Q: The target is starvation sensing protein RspA from Enterobacteriaceae: MRNEDRCAEVFVTCPGRNFVTLKVTTDDGIVGLGDATLNGRELSVASYLRDHLCPQLIGRDAHRIEDIWQFFYKGAYWRRGPVTMSAISAIDMALWDIKAKAAGMPLYQLLGGASRKG

The starting minibinder is: HNLADNPDARAILRVARRLGDTEAGMFLRAGILRVLAMAVVAPTPEAARRLLRDARRLVRRYEEEGEDAEVVADELMRLSRRFYRRYLG

In silico complex, binder last:
Amino acid sequence: MRNEDRCAEVFVTCPGRNFVTLKVTTDDGIVGLGDATLNGRELSVASYLRDHLCPQLIGRDAHRIEDIWQFFYKGAYWRRGPVTMSAISAIDMALWDIKAKAAGMPLYQLLGGASRKG
Amino acid sequence: HNLADNPDARAILRVARRLGDTEAGMFLRAGILRVLAMAVVAPTPEAARRLLRDARRLVRRYEEEGEDAEVVADELMRLSRRFYRRYLG
Repeated sequence: MRNEDRCAEVFVTCPGRNFVTLKVTTDDGIVGLGDATLNGRELSVASYLRDHLCPQLIGRDAHRIEDIWQFFYKGAYWRRGPVTMSAISAIDMALWDIKAKAAGMPLYQLLGGASRKG
Repeated sequence: HNLADNPDARAILRVARRLGDTEAGMFLRAGILRVLAMAVVAPTPEAARRLLRDARRLVRRYEEEGEDAEVVADELMRLSRRFYRRYLG
């Protein structure tokens, strides 16, 4: 199966506080969602995803989730902290969501997504 | 595999839905989602059930025994990597 990450989008929404959602779409149209909302650091996580991680995600094989995690984890060696790890975690969440959706279970929706609103 | 009928999957999902937007909460939620995804794609129902049972025991340490979310998240990541190497890698 040739299932590559075609597009990665970061959404910042503010219904009373900032929420950050990562959306990864594969070239065959499967969408995975990841939660990147780190309270008090939301815009930093969004910027790191948009400017540094998402461009490197495009074109990678979506099935190689552990390889992608290790690549980003090792690449953050000098600057690991809440922002970098929250961004990497959001990517991991989105990629596992893609894999589960391909098998018929949309896991991110079961987590409630952005269910905590004002 | 269908998670809706698995009580361990439902239990850890309930915890994941209630976690806050702290660093530790995000990591524990990600660990739970990772285990649930692996159970969905596991090669046998028995492997999925064992994975979910082991994950529920870890999550109960957080929920019922007050262990740090970060510690439980680390344990879930280690569990998930062992499962991946054995069944999915």

A: All the structures and binding effects discussed here come from a prediction model, not from laboratory measurements.

Q: Does F27V improve binding, or is it a liability?

A: It's a predicted liability, so the starting design remains the template, the best design so far. Binder Phe27, in helix 2, rests against target Met85. Valine may be too short to reach it, though the variant has no reliable pose to confirm that.

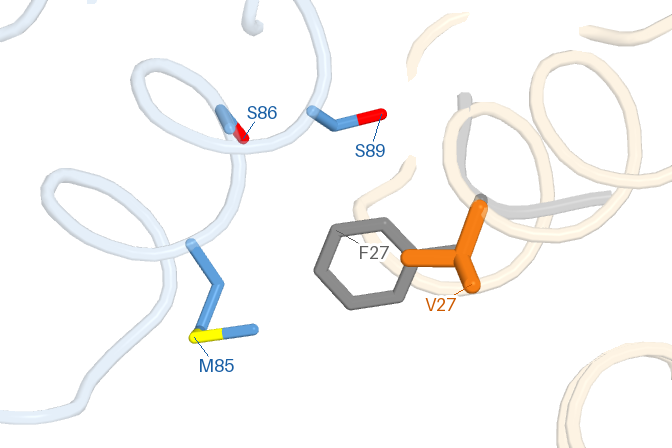
F27V is overlaid on the template's pose near target Met85, with the old side chain gray, the new one orange and target residues blue. Throughout, dashed lines are the polar contacts of just the one model drawn; the text counts only contacts that most of the models share.

Q: Tighter or looser binding after A30Y with M38P?

A: Neither, really, in the prediction, so the template stays. In helix 2, Tyr30 adds hydrogen bonds to target Trp69 and Asp92, while Pro38 keeps methionine's contact with target Trp96. But the binder shifts, and helix 1 loses contacts with target Leu110 and Leu111, perhaps cancelling the gain.

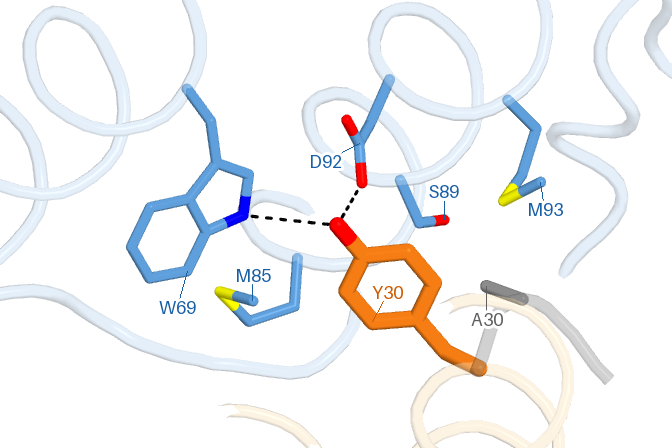
A30Y is shown with target Trp69, Ser89, Asp92 and Met93.

Q: Assuming a variant with M26F and M38L were built, would it beat the template at binding?

A: Probably not; it's predicted to fall short. Binder Met26 lies against target Ala36, Thr37, Leu38 and Ser86, and binder Met38 against target Trp96. Flexible methionines may fit better than a ring or a branched chain, but no dependable pose emerges, and neither mutation can be blamed alone.

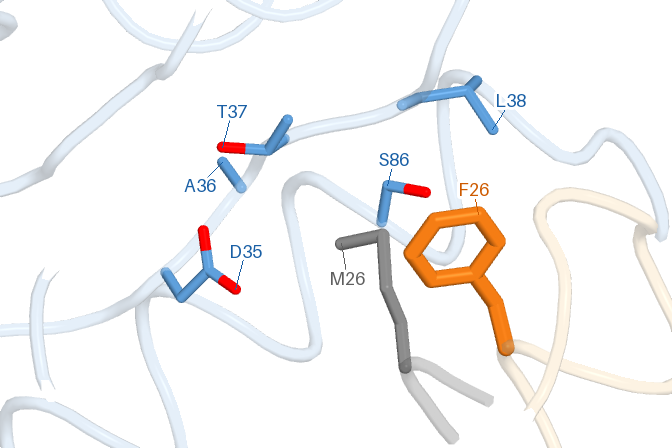
M26F is shown with target Ala36, Thr37, Leu38 and Ser86.

Q: With L3R, does the binder become less sticky toward the target?

A: Yes, less sticky in the model. Binder Leu3, in a loop, only grazes target Met105 and Leu107. A charge may be unwelcome beside those hydrophobic residues, but the variant's placement is uncertain, and such faint contacts explain little.

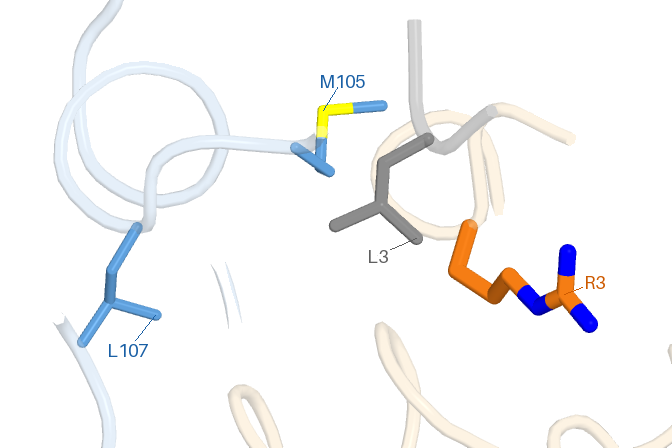
L3R is shown with target Met105 and Leu107.

Q: Do D21W, F27I and R34Y together improve binding, or are they a liability?

A: They're a predicted liability, with no trustworthy pose. The binder's loop residue Asp21 forms a salt bridge with target Arg17, and its Arg34 bridges to target Glu66 and Asp92. Aromatic replacements remove both charges, while isoleucine changes the shape offered to target Met85. Any of these could contribute.

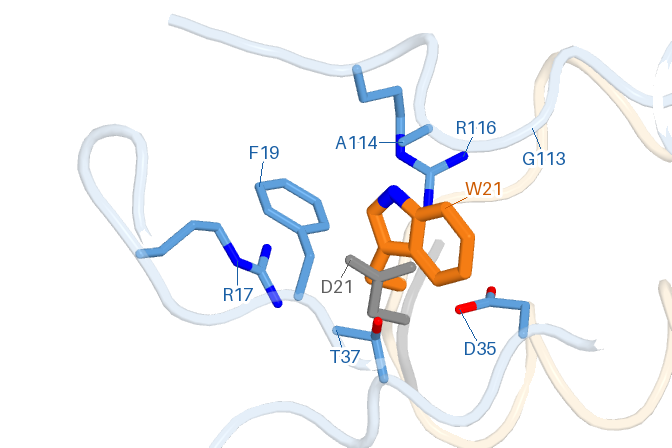
D21W is overlaid on the template's pose near target Arg17, Asp35 and Thr37.

Q: Tighter or looser after A16F, D21L and M77K?

A: Looser, by prediction, and the binder can't be placed with confidence. Ala16 in helix 1 skims target Leu111, and Met77 in helix 4 leans on target Trp69. Bulk at the first, charge at the second or the loss of binder Asp21's salt bridge might each be responsible.

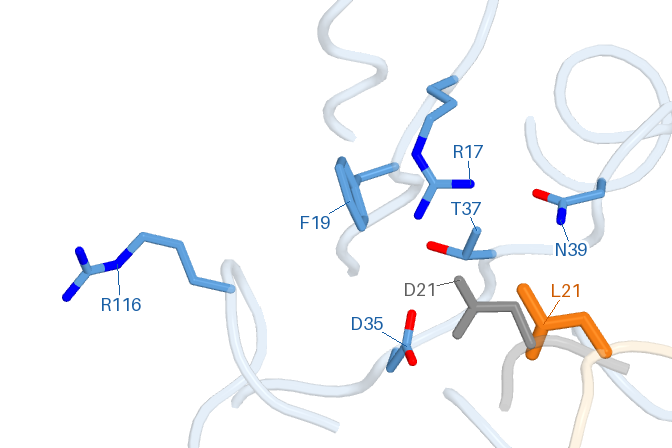
D21L is shown with target Arg17, Asp35, Thr37 and Asn39.

Q: If built, would a variant with D21S and A30Q outdo the template?

A: Most likely, yes; it's predicted to bind better and becomes the template. Binder Ser21 hydrogen-bonds to target Arg17 and Arg116, giving up a salt bridge but removing a negative charge beside target Asp35. Binder Gln30 hydrogen-bonds to target Ser89 and Asp92, where alanine hardly made contact. Either could supply the gain.

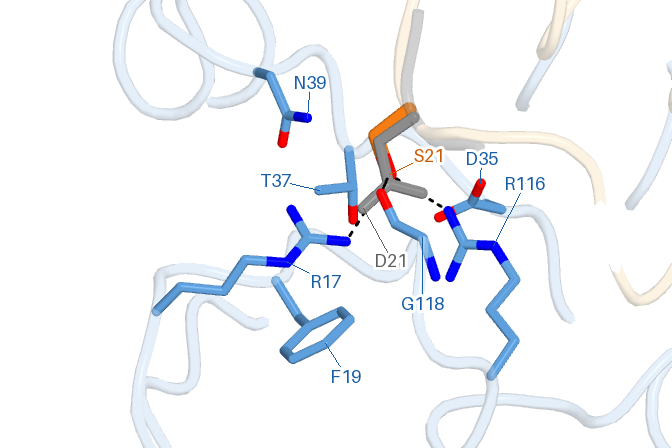
D21S is shown with target Arg17, Asp35, Asn39 and Arg116.

Q: With Q30A and V40W, does the binder become less sticky?

A: Yes, it's expected to be less sticky. Binder Trp40, in helix 2, extends valine's contact with target Met105 to Ala103 and Gly104. However, Ala30 gives up glutamine's hydrogen bonds and the pose moves, which may outweigh that extra surface.

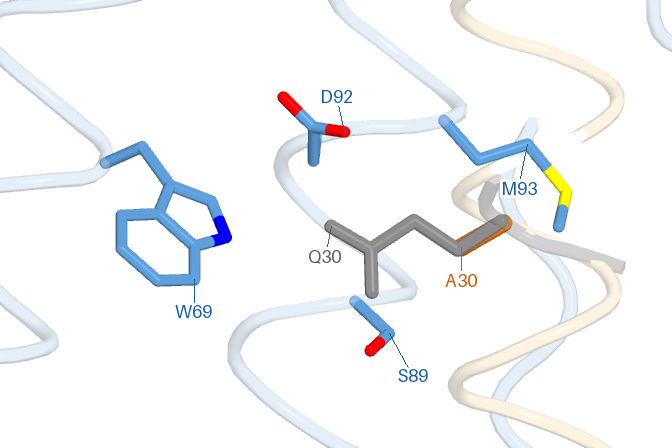
Q30A is shown with target Trp69, Ser89, Asp92 and Met93.

Q: Does V40W alone improve binding, or is it a liability?

A: It's a liability in the model, so the template keeps Val40. Tryptophan makes the same added contacts, including a hydrogen bond to the backbone of target Ala103, but binder Leu36 loses its contact with target Leu107. In this setting, the large ring may cost its neighbors more than it adds.

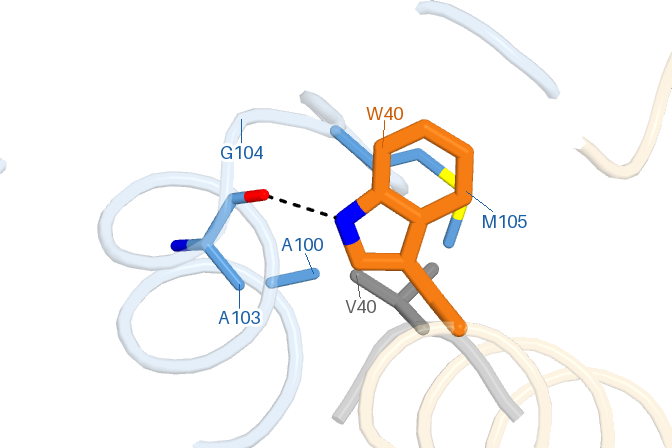
V40W is shown with target Ala103, Gly104 and Met105.

Q: Tighter or looser after M26Q, Q30A and V40W together?

A: Far tighter, as predicted, and all three enter the template. The earlier Q30A and V40W variant lacks only M26Q, so that mutation makes the difference in this background. Where methionine offered only packing, binder Gln26 hydrogen-bonds to target Asp35 and the backbone of Thr37, suggesting that an amide suits this polar patch. Binder Ala30 nestles against target Ser89 and Met93, and Trp40 again bonds to target Ala103.

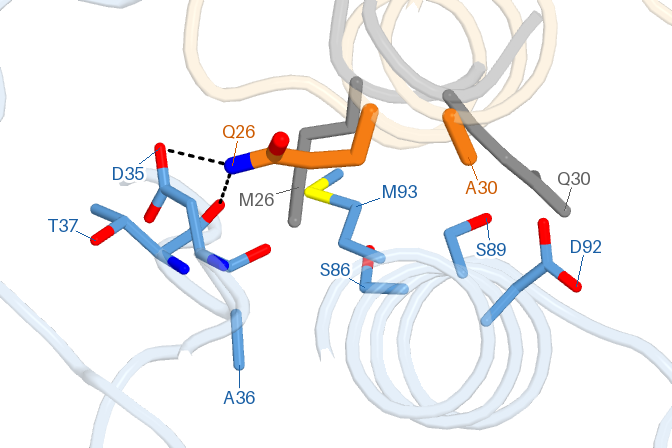
M26Q and Q30A are shown with target Asp35, Thr37, Ser89 and Met93.

Q: Would a variant with S21L, L33F and R81N beat this template?

A: Probably not; it's predicted to fall far short, with no credible pose. Leucine can't reproduce Ser21's hydrogen bond to target Arg17, and asparagine can't make Arg81's salt bridge from helix 4 to target Glu66. Phenylalanine may also crowd binder Leu33's place among target Met93, Leu107 and Leu111. Their separate effects are unknown.

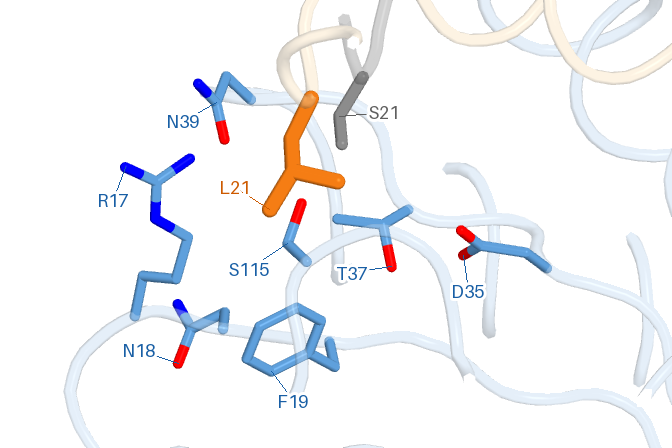
S21L is shown with target Arg17, Thr37 and Asn39.

Q: Does F27M make the binder less sticky?

A: Yes, far less sticky in the prediction, so it isn't kept. Here binder Phe27 touches both target Trp69 and Met85, whereas methionine retains only Met85. The binder also repositions, and helix 1 loses contacts with target Leu110 and Leu111, which may explain the size of the drop.

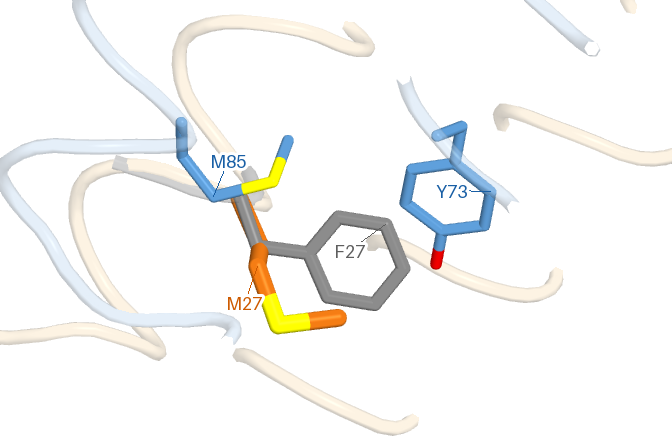
F27M is shown near target Tyr73 and Met85, with the old binder overlaid on the new pose.

Q: Is T44D an improvement or a liability?

A: It improves predicted binding and joins the template. This binder loop position makes no lasting contact with the target as either threonine or aspartate. Elsewhere, binder Phe27 loses touch with target Trp69, so the contacts don't explain the gain.

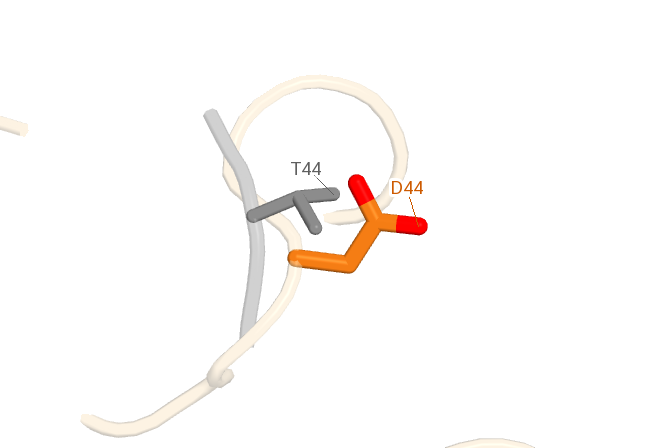
T44D is shown with no target residue near enough to draw.

Q: Tighter or looser after L13I?

A: Looser, the model says, so Leu13 stays in helix 1. Isoleucine touches target Leu111 as well as Leu110, but binder Arg29 and Ala37 lose their packing against target Leu111 and Leu107, respectively. Branching closer to the backbone may disturb how the two helices share this hydrophobic patch.

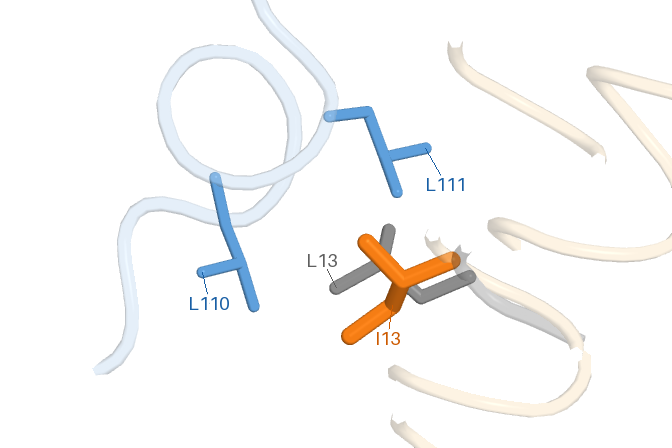
L13I is shown with target Leu110 and Leu111.

Q: Assuming a variant with N2H and F27M were built, would it beat the template?

A: Most likely, yes; predicted binding improves, and both mutations carry forward. Binder loop position 2 has no stable target contact either way. Met27 keeps the contact with target Met85, and binder Glu23 gains one with target Gly81. F27M fares badly in the earlier background, but now Asp44 and His2 are present and there is no contact with target Trp69 to lose. Context seems to matter, though the contacts don't settle why.

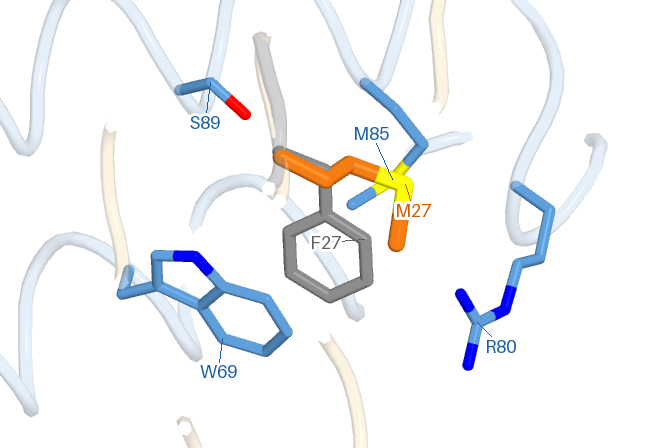
F27M is shown with target Trp69, Arg80, Met85 and Ser89.

Q: With S21Q and L36I, does the binder become less sticky?

A: No, it's modelled as about equally sticky, and the template is unchanged. Binder Gln21 adds hydrogen bonds to target Arg17 and Asp35, while Ile36 in helix 2 sits more snugly than leucine against target Met105 and Leu107. The cost of ordering a longer polar side chain and stripping its water may offset those additions.

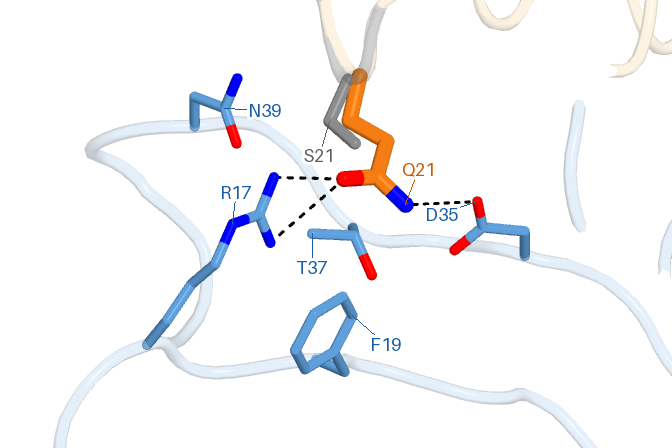
S21Q is shown with target Arg17, Asp35, Thr37 and Asn39.

Q: Does R29V improve binding, or is it a liability?

A: It's a large predicted liability. Binder Arg29, in helix 2, forms a salt bridge with target Asp35 and lies along target Met93 and Leu111. Valine merely brushes target Ala114, the pose changes, and helix 1 loses contacts too. Both arginine's charge and its reach probably matter.

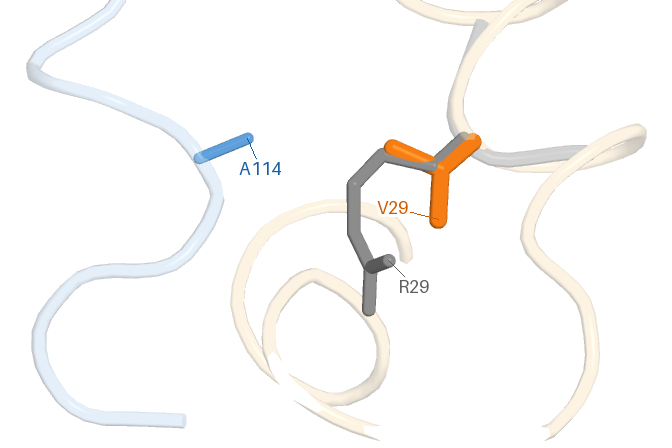
R29V is shown near target Ala114, with the old binder overlaid on the new pose.

Q: Which design comes out best overall?

A: The one carrying N2H, D21S, M26Q, F27M, V40W and T44D, which has a confidently modelled interface and is predicted to bind far better than the start. Its sequence is: HHLADNPDARAILRVARRLGSTEAGQMLRAGILRVLAMAWVAPDPEAARRLLRDARRLVRRYEEEGEDAEVVADELMRLSRRFYRRYLG

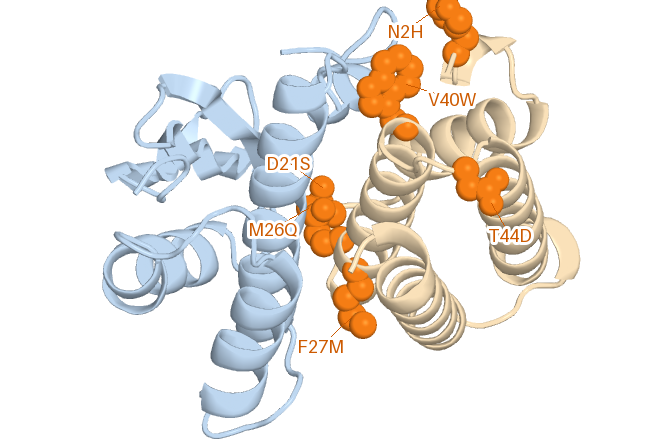
The final complex shows the target in pale blue and the binder in pale orange, with side chains that differ from the start as orange spheres.

Q: What does this target want from a binder?

A: The predictions favor an interface centered on helix 2, with well-placed polar anchors. An amide at binder position 26 and arginine at 29 engage target Asp35. Binder Arg34 pairs with target Glu66 and Asp92, and binder Arg81 also pairs with Glu66. Position 21 does well with a neutral polar side chain.

Around those anchors, they favor hydrophobic packing. Binder Leu13 and Leu33 cover the target patch of Leu107, Leu110 and Leu111. Binder Ala37, Met38 and Tyr84 meet target Trp96, and binder Met77 meets target Trp69. Some choices depend on context: Trp40 with a small Ala30 succeeds alongside Gln26, and whether phenylalanine or methionine at 27 suits target Met85 varies with the background.

The predictions disfavor valine at 27 or 29, isoleucine at 13 and arginine at 3. Variants with large hydrophobic residues at 21, or without Arg34 or Arg81, also fare poorly, though each carries other mutations. Extra contacts at one position often bring no predicted gain when packing against the target's leucine patch is lost.